Q: What is the target?

A: It is an archaeal ribosomal protein S18-alanine N-acetyltransferase, and its partner here is a 68-residue minibinder.

Q: Here is the target sequence: MHKVVQNSFENAFYSGKGSMVLLREFIIGDIGRVYEIESRSFKDPYHPVFLLNLYETYPRTFLVALENEMVVGYVISRTINAAGHIIAIAVDPIKRRREIGKTLMVETMKRLRGCGVNNIWLEVRKSNIDAIEFYRKLGFVKGGIVRGYYSDSEDAIILRRLI

And here is the starting binder: DFSAKPKMSNKEHIAIVKKYIKKAEDELKDSDIDDATREELKKELKELKKLLKEYEKKLKEEEAKKKQ

This is the structural model for those sequences.
């Protein structure tokens, strides 16, 4: 049985909406809430064992956002071949505000830059116009297309950004 | 949701599930765990074995399509 993993805290706040959002590293106790958000957010959600494996592999860049002590969003990222890669990001549909997603992205980019990378990429479904616009506003640009990338054969758009 | 997940191959899924099956089996060998923990590990192991069968089936289907 593994010991409870000690977390590290990193705070982020935004003003103007009366709501405080705290960021920290994922801990094993978060798995149920993260899986719930995952299941609401993706057609093919990761089973919790794959989320646990991602945590064990990339613990410093698996981040959760909390509002009123409840996990409302998460981001998972990694370094690979001197670049940053966003594996997954989701915000609870009930709390879906672009400020939470932006806060998660800004912090994960800061941590990836601290790991020595200067660029980042991600994949997004071609049909996900809202996500593409979200990333465009964060300074991402189109870097390519991968045809038939997803299990239902939908194309992925590759988005890239310097950090 | 604002991001798509990278595609993980069926072989990668199988390898990860097998890793956690072995971890659960090894933990069940520990005589010091309490009965509640033992029951949770047995439940976890059952779910992991079911998940392994699902991905093994997907891999067989994928390989059959490549032979066509």
């Amino acid at each position: 049985m593994h010991k409870v993993v000690q977390n590290s805290f990193e705070n982020a706040f935004y003003s103007g909406k009366g709501s405080m959002v705290l960021l920290r590293e994922f801990i094993i106790g978060d798995i149920g809430r993260v899986y719930e958000i995952e299941s609401r957010s993706f057609k093919d959600p990761y089973h919790p064992v794959f989320l646990l494996n991602l945590y064990e592999t990339y613990p410093r860049t698996f981040l959760v956002a909390l509002e009123n002590e409840m996990v409302v969003g998460y981001v998972i990222s990694r370094t690979i071949n001197a670049a940053g890669h966003i594996i997954a990001i989701a915000v609870d549909p009930i709390k879906r505000r672009r400020e939470i997603g932006k806060t998660l992205m800004v912090e994960t980019m800061k941590r990836l830059r601290g790991c020595g990378v200067n660029n980042i990429w991600l994949e997004v479904r071609k049909s996900n116009i809202d996500a593409i616009e979200f990333y465009r506003k964060l300074g991402f640009v189109k870097g390519g297309i991968v045809r038939g990338y997803y299990s239902d054969s939908e194309d992925a758009i590759i988005l890239r950004r310097l950090i | 949701d604002f991001s798509a997940k990278p595609k993980m191959s069926n072989k990668e899924h199988i390898a990860i599930v097998k890793k956690y099956i072995k971890k659960a089996e090894d933990e069940l060998k520990d005589s010091d765990i309490d009965d509640a923990t033992r029951e949770e590990l047995k439940k976890e192991l059952k779910e992991l074995k079911k998940l392994l069968k699902e991905y093994e089936k997907k891999l067989k289907e994928e390989e059959a399509k490549k032979k066509q």

Where do they meet?

A: The binder's N-terminal loop lies across target helices, strands and loops. Binder Phe2 rests against target Ile89, Ala131 and Phe134, while binder Lys5 forms a salt bridge with target Glu38. The binder's two helices cover the target stretch from His47 to Glu56. All structures and outcomes here are computed rather than measured, reflecting how a structure prediction model rates each interface.

Q: The starting design is the current lead. What does changing its loop, phenylalanine 2 to tyrosine and lysine 5 to arginine, do?

A: The pair is predicted to be deleterious. Binder Tyr2 shifts from target Ile89 and Ala131 toward Val91 and Gly101, and binder Asp1 loses its backbone hydrogen bond to target Asn128. The arginine keeps the salt bridge to target Glu38. The larger side chains may seat the loop less well.

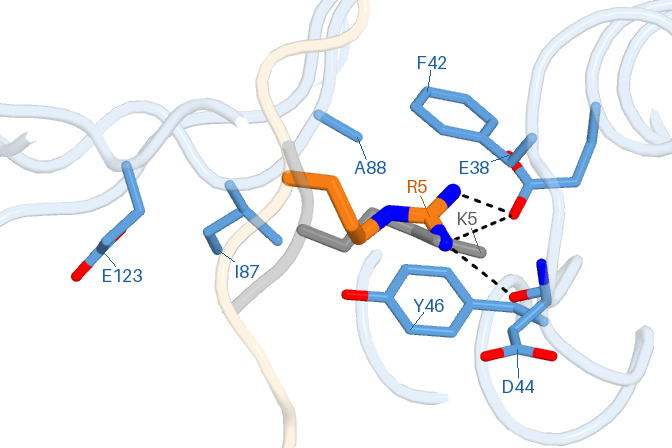
Binder lysine 5 to arginine, old side chain gray and new orange, with target residues including Glu38, Phe42 and Asp44 in blue. Here and below, any dashes link polar atoms that lie close in one sampled model; the description keeps to bonds found in a majority of the models.

Q: What about serine 3 to asparagine, tyrosine 20 to leucine and threonine 37 to phenylalanine?

A: This trial is predicted to be strongly deleterious. In the current lead, Ser3 only grazes the target, Thr37 has no lasting partner, and Tyr20, on the first helix, lies against target Val49, Leu52, Asn53 and Glu56. The variant cannot be placed reliably, so the cause stays open.

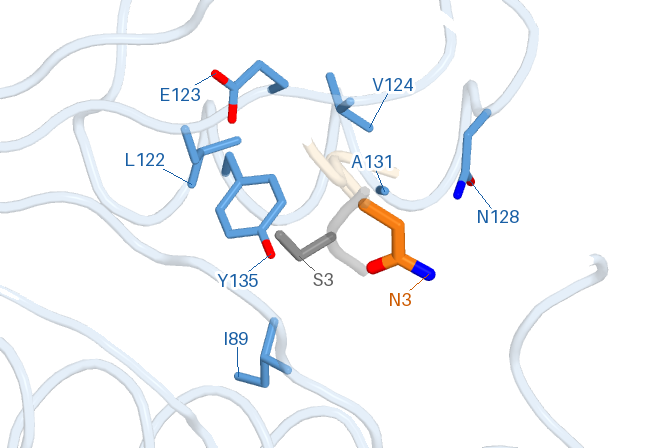
Binder serine 3 to asparagine, overlaid on the earlier pose, near target Ile89, Glu123 and Tyr135.

Q: And aspartate 1 to glutamate with leucine 51 to asparagine?

A: Together they are predicted to be highly deleterious. Binder Asp1 originally touches target Ser41, and binder Leu51, on the second helix, covers target His47 and Phe50. The new contacts are uncertain, though a polar amide plausibly suits those rings less than leucine does.

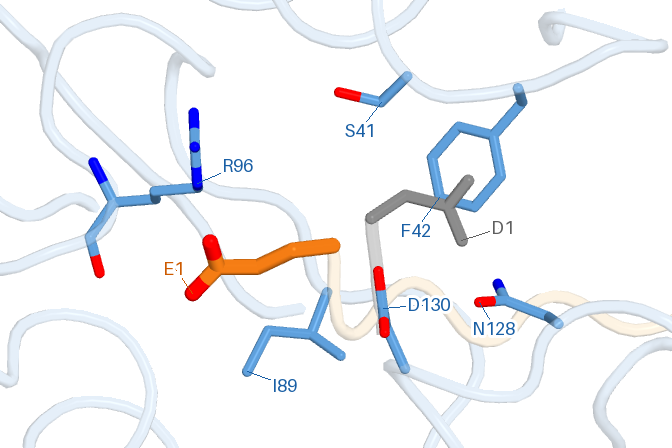
Binder aspartate 1 to glutamate, near target Ser41, Arg96 and Asn128.

Q: How do isoleucine 16 to phenylalanine, lysine 23 to histidine and leucine 48 to valine fare?

A: They are predicted to be severely deleterious. The isoleucine meets target Phe50 and Asn53, the lysine pairs with target Glu56, and the leucine touches target Val49. No dependable arrangement emerges afterward, but a mostly uncharged histidine is unlikely to preserve that salt bridge.

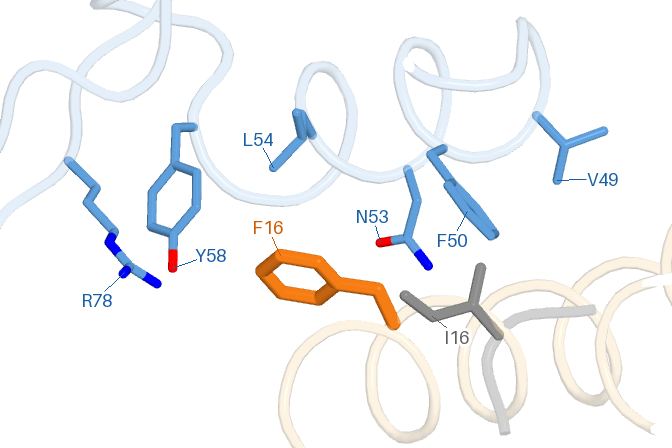
Binder isoleucine 16 to phenylalanine, beside target Phe50 and Asn53.

Q: What comes of phenylalanine 2 to tyrosine, glutamate 27 to arginine and leucine 51 to valine?

A: The combination is predicted to be deleterious. Binder Tyr2 again leaves target Ile89, this time hydrogen-bonding to the backbone of target Gly101. The shorter valine keeps target His47 but loses Phe50, which may cost nonpolar burial. Binder position 27 has no stable partner before or after.

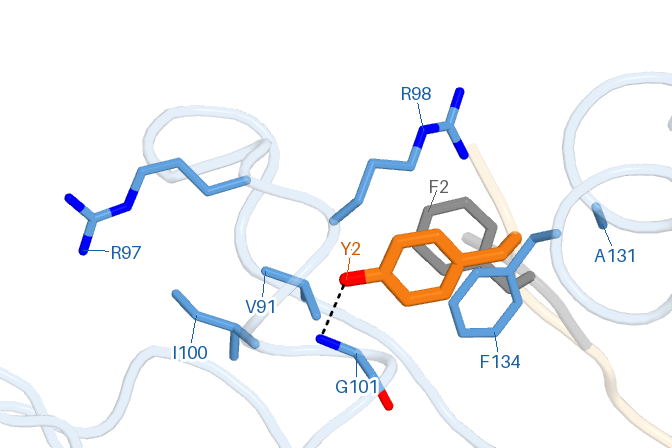
Binder phenylalanine 2 to tyrosine, among target Val91, Gly101 and Phe134.

Q: Suppose the first helix takes tyrosine 20 to arginine and lysine 23 to tyrosine?

A: That is predicted to be strongly deleterious. Of the original ring's partners, binder Arg20 retains only target Val49, and binder Tyr23 forfeits the salt bridge to target Glu56. Binder Lys19 also releases target Asn53, suggesting a looser hold along this target helix.

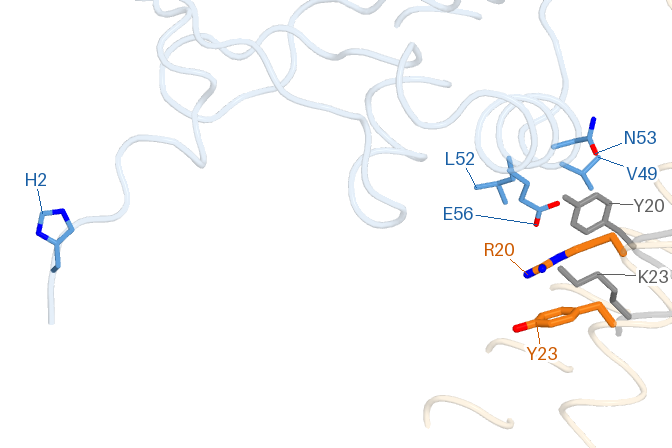
Binder tyrosine 20 to arginine and lysine 23 to tyrosine, facing target Val49, Asn53 and Glu56.

Q: What of aspartate 1 to tyrosine, lysine 7 to histidine and tyrosine 20 to lysine?

A: A large deleterious effect is predicted. Binder Tyr1 loses the backbone bond to target Asn128, while binder His7 still holds target Tyr149. Binder Lys20 gives up target Leu52 and pairs with Glu56, but binder Lys23 loses that same partner, so the salt bridge is merely exchanged.

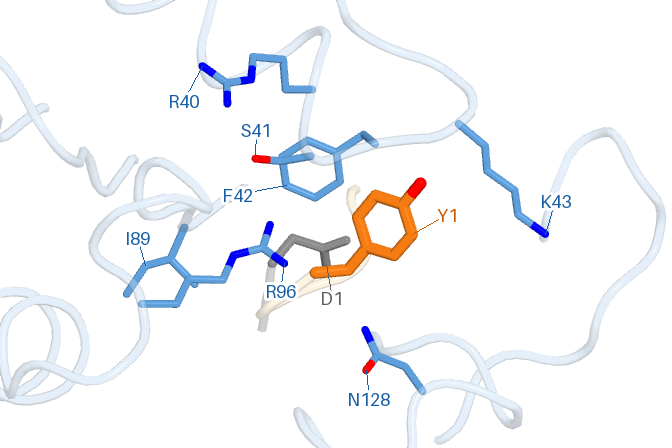
Binder aspartate 1 to tyrosine, near target Ser41, Arg96 and Asn128.

Q: And phenylalanine 2 to tyrosine combined with tyrosine 20 to arginine?

A: This pairing is predicted to be highly deleterious. The new tyrosine leaves target Ile89 and Ala131. The arginine reaches target Glu56 but misses Leu52 and Asn53, and binder Asp1, Lys19 and Lys23 lose polar links. New backbone bonds in the loop apparently do not compensate.

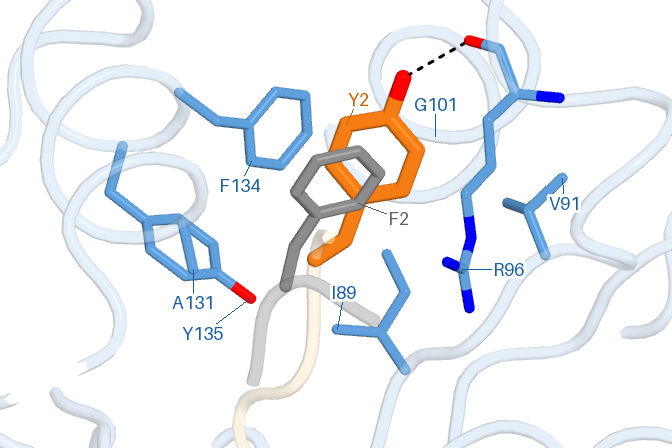
Binder phenylalanine 2 to tyrosine, with target Ile89, Val91 and Phe134.

Q: What happens with isoleucine 16 to proline and leucine 51 to phenylalanine?

A: These changes are predicted to be severely deleterious. Both original side chains lean on target Phe50, and the variant has no trustworthy placement. Proline may disrupt the first helix, and phenylalanine may crowd the target's rings, but neither is tried alone.

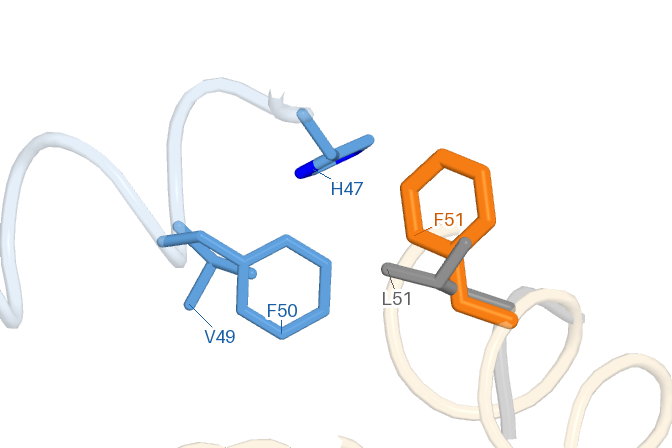
Binder leucine 51 to phenylalanine, overlaid on the earlier pose, by target His47, Val49 and Phe50.

Q: How about tyrosine 20 to asparagine, glutamate 27 to valine and leucine 51 to glycine?

A: The set is predicted to be strongly deleterious. It removes side chains that cover target Val49, Phe50 and Leu52, and all the replacements favor helices less than the originals. Either effect could matter, but the modelled complex is too uncertain to tell.

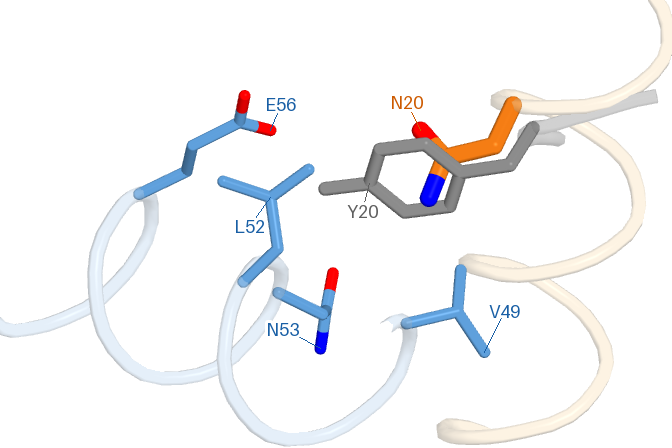
Binder tyrosine 20 to asparagine, overlaid on the earlier pose, by target Val49, Leu52 and Glu56.

Q: And aspartate 1 to tyrosine, serine 3 to valine and tyrosine 20 to valine?

A: The prediction is sharply deleterious. Valine cannot reproduce binder Tyr20's hydrogen bond to target Glu56, and the loop gains bulk near target Ser41 and Phe42. Without a credible bound structure, these remain possible explanations. The starting design is still the current lead.

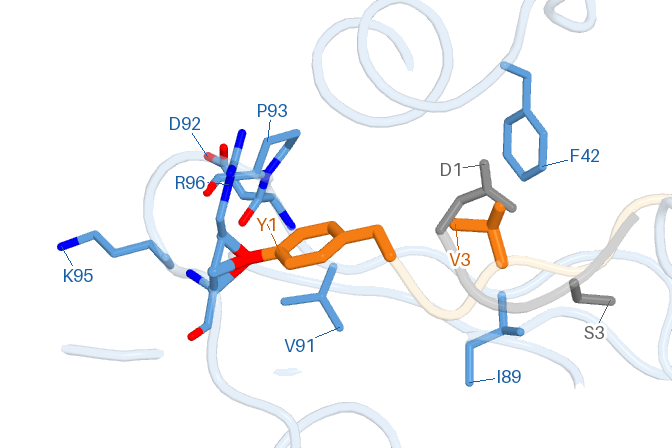
Binder serine 3 to valine and aspartate 1 to tyrosine, near target Phe42, Ile89 and Arg96.

Q: What about proline 6 to histidine with tyrosine 20 to leucine?

A: This trial is predicted to be beneficial, and it becomes the current lead. Binder His6 keeps proline's contacts with target His85 and Ile87 and adds hydrogen bonds to target Glu123 and Tyr149. Its backbone, now carrying the amide hydrogen that proline lacks, bonds with target Ile87 and Tyr46. Binder Asp1 gains a salt bridge to target Arg96. Since the leucine only brushes target Val49 and Asn53, the gain plausibly arises in the loop, though the changes are not separated.

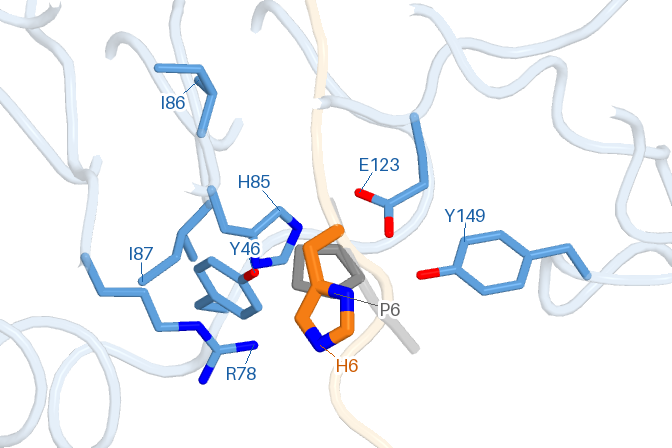
Binder proline 6 to histidine, among target His85, Ile87, Glu123 and Tyr149.

Q: In the helices, what do alanine 24 to phenylalanine, glutamate 44 to arginine and leucine 48 to asparagine do?

A: They are predicted to be beneficial, and all are carried forward. Binder positions 24 and 44 previously have no consistent partner. Now the phenylalanine lies against target Glu56, while the arginine pairs with that glutamate, touches target Leu52 and hydrogen-bonds to target Asn53. Binder Asn48 trades contact with target Val49 for a hydrogen bond to Asn53. A positive charge and an amide seem well matched to this polar, acidic patch.

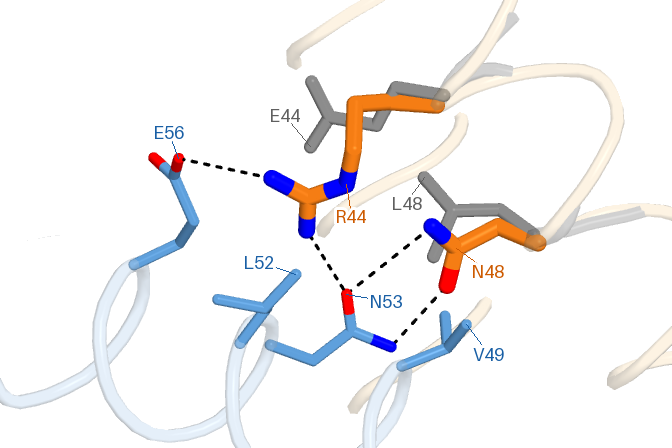
Binder glutamate 44 to arginine and leucine 48 to asparagine, the old binder overlaid on the new pose, by target Leu52, Asn53 and Glu56.

Q: What follows from methionine 8 to tyrosine and alanine 36 to aspartate?

A: Predicted to be beneficial, this pair joins the current lead. Binder Tyr8 meets the same target residues as methionine, Tyr46, Phe50 and Ile87, perhaps fitting their largely aromatic surface better. Binder Asp36 makes no lasting contact, while binder Glu27 and Glu40 pick up target Met1. Other contacts disappear, so the gain is only partly explained.

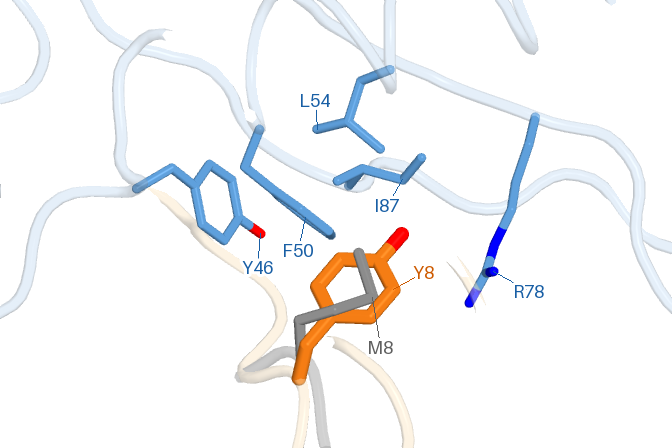
Binder methionine 8 to tyrosine, beside target Tyr46, Phe50 and Ile87.

Q: And serine 3 to alanine, isoleucine 16 to valine and glutamate 47 to phenylalanine?

A: This combination is predicted to be strongly deleterious. The positions keep their respective target partners, Phe42, Phe50 and Val49, and the alanine adds target Ala90. Elsewhere, some contacts with target Arg96, Met1 and Leu52 lapse, but these modest shifts do not readily explain so large a drop.

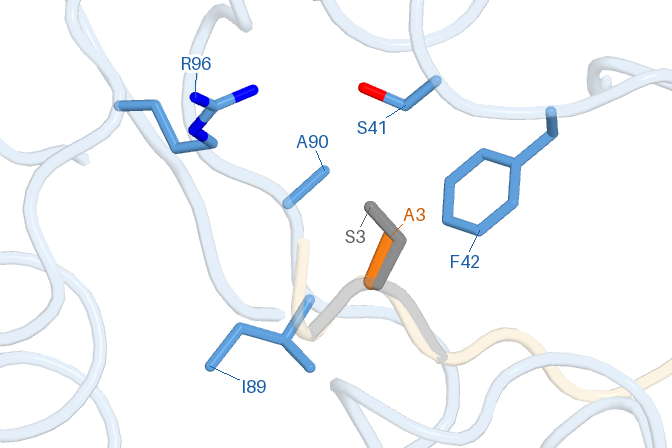
Binder serine 3 to alanine, near target Phe42 and Ala90.

Q: What if serine 3 to alanine comes with leucine 20 to methionine instead?

A: Then the result is predicted to be neutral, and the current lead stays. The alanine still touches target Phe42, and methionine, like leucine, rests on target Asn53 and Glu56. This suggests that the previous loss involves binder position 16 or 47.

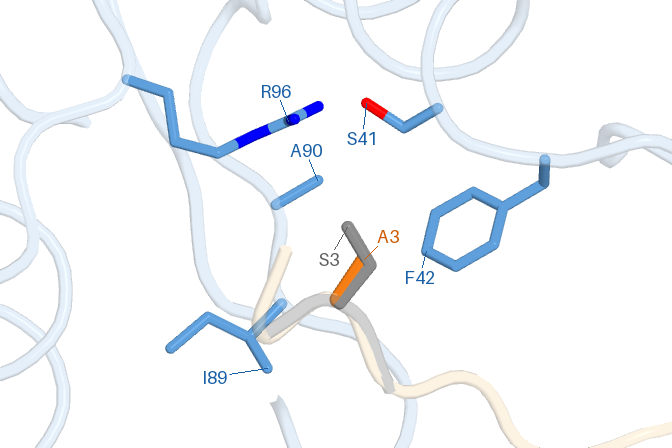
Binder serine 3 to alanine, with target Ser41, Phe42 and Ile89.

Q: How do lysine 7 to arginine and glutamate 27 to proline fare?

A: They are predicted to be neutral and are not kept. Arginine preserves lysine's contacts with target Tyr149 and Tyr150. Proline drops the hydrogen bond to the backbone of target Met1, and binder Glu40 and Leu41 also leave that residue, which seems to contribute little.

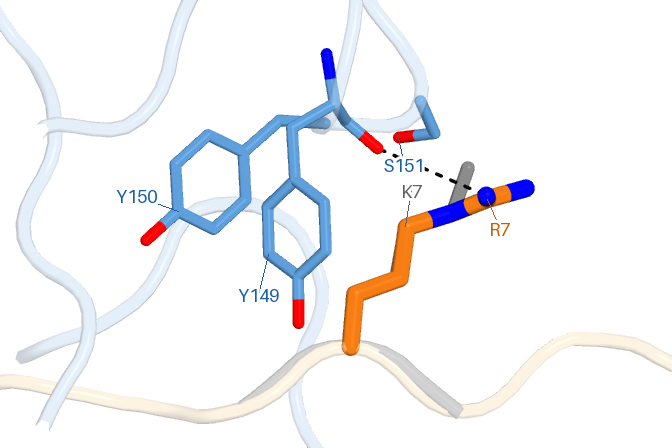
Binder lysine 7 to arginine, beside target Tyr149, Tyr150 and Ser151.

Q: What about valine 17 to methionine and glutamate 27 to aspartate?

A: The prediction is neutral, leaving the current lead in place. Binder position 17 only skims the target either way, and the shorter aspartate no longer holds target Met1. Binder Lys23 loses target Glu56 and binder Leu51 loses target Phe50, without evident cost.

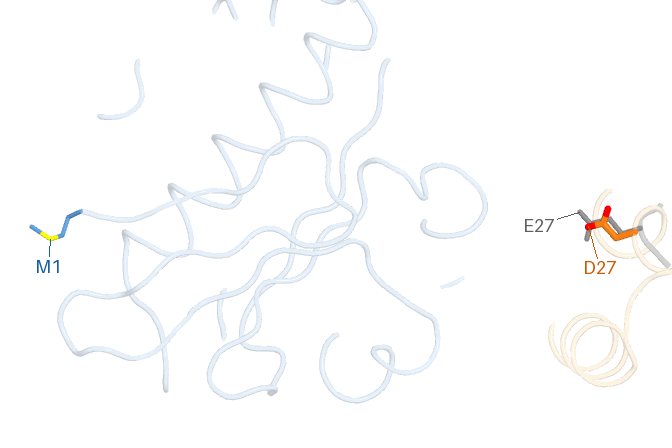
Binder glutamate 27 to aspartate, near target Met1.

Q: And serine 3 to aspartate, tyrosine 8 to lysine and leucine 20 to asparagine?

A: These are predicted to be highly deleterious. Binder Asp3 gains a salt bridge to target Arg97, but binder Asp1 loses its own to Arg96. The lysine abandons target Tyr46 and brings a positive charge near target Arg78, probably causing repulsion. The asparagine keeps target Asn53 but loses Glu56.

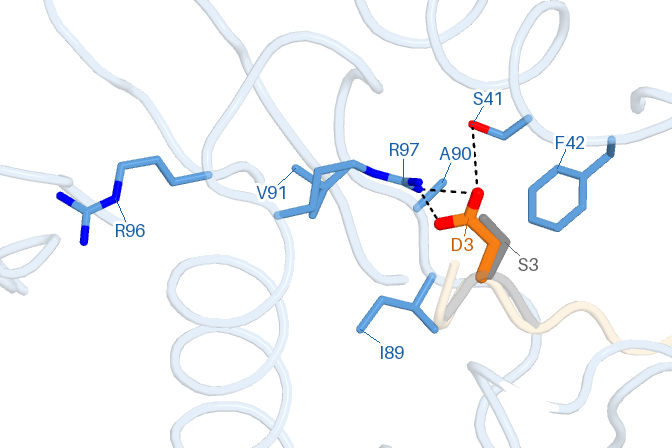
Binder serine 3 to aspartate, among target Ser41, Phe42, Arg96 and Arg97.

Q: Which design is best overall?

A: It carries proline 6 to histidine, methionine 8 to tyrosine, tyrosine 20 to leucine, alanine 24 to phenylalanine, alanine 36 to aspartate, glutamate 44 to arginine and leucine 48 to asparagine. Together these are predicted to be strongly beneficial relative to the start, with a confidently modelled interface.

Its sequence is: DFSAKHKYSNKEHIAIVKKLIKKFEDELKDSDIDDDTREELKKRLKENKKLLKEYEKKLKEEEAKKKQ

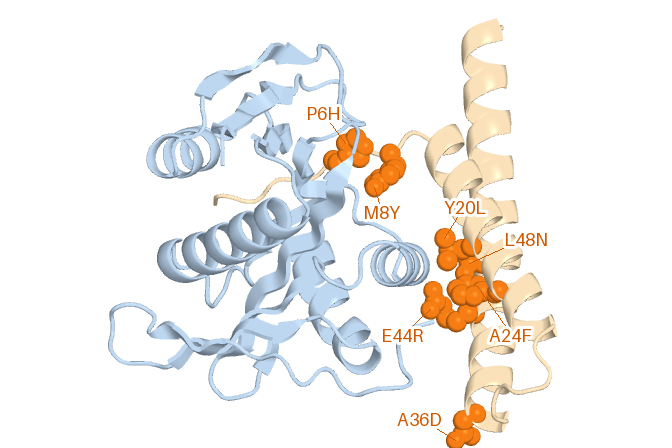
The whole final complex, target pale blue and binder pale orange, with side chains that differ from the start as orange spheres.

Q: What does this target want from a binder?

A: In the binder's loop, the predictions favor an acid at position 1 for target Arg96, phenylalanine at 2 for target Val91 and Phe134, and lysine at 5 for target Glu38. They also favor histidine at 6 for target Ile87, Glu123 and Tyr149, lysine or arginine at 7 along target Tyr149 and Tyr150, and an aromatic ring at 8 against target Tyr46 and Phe50.

On the binder's helices, they favor aliphatic side chains at 16 and 51 around target Phe50. Target Asn53 and Glu56 are best met by leucine or methionine at 20, phenylalanine at 24, arginine at 44 and asparagine at 48.

Designs with tyrosine at binder position 2, a positive charge at 8 or 20, or replacements at 1, 16 or 51 are all predicted to fare worse. Because every trial combines changes, these preferences are inferences about individual positions.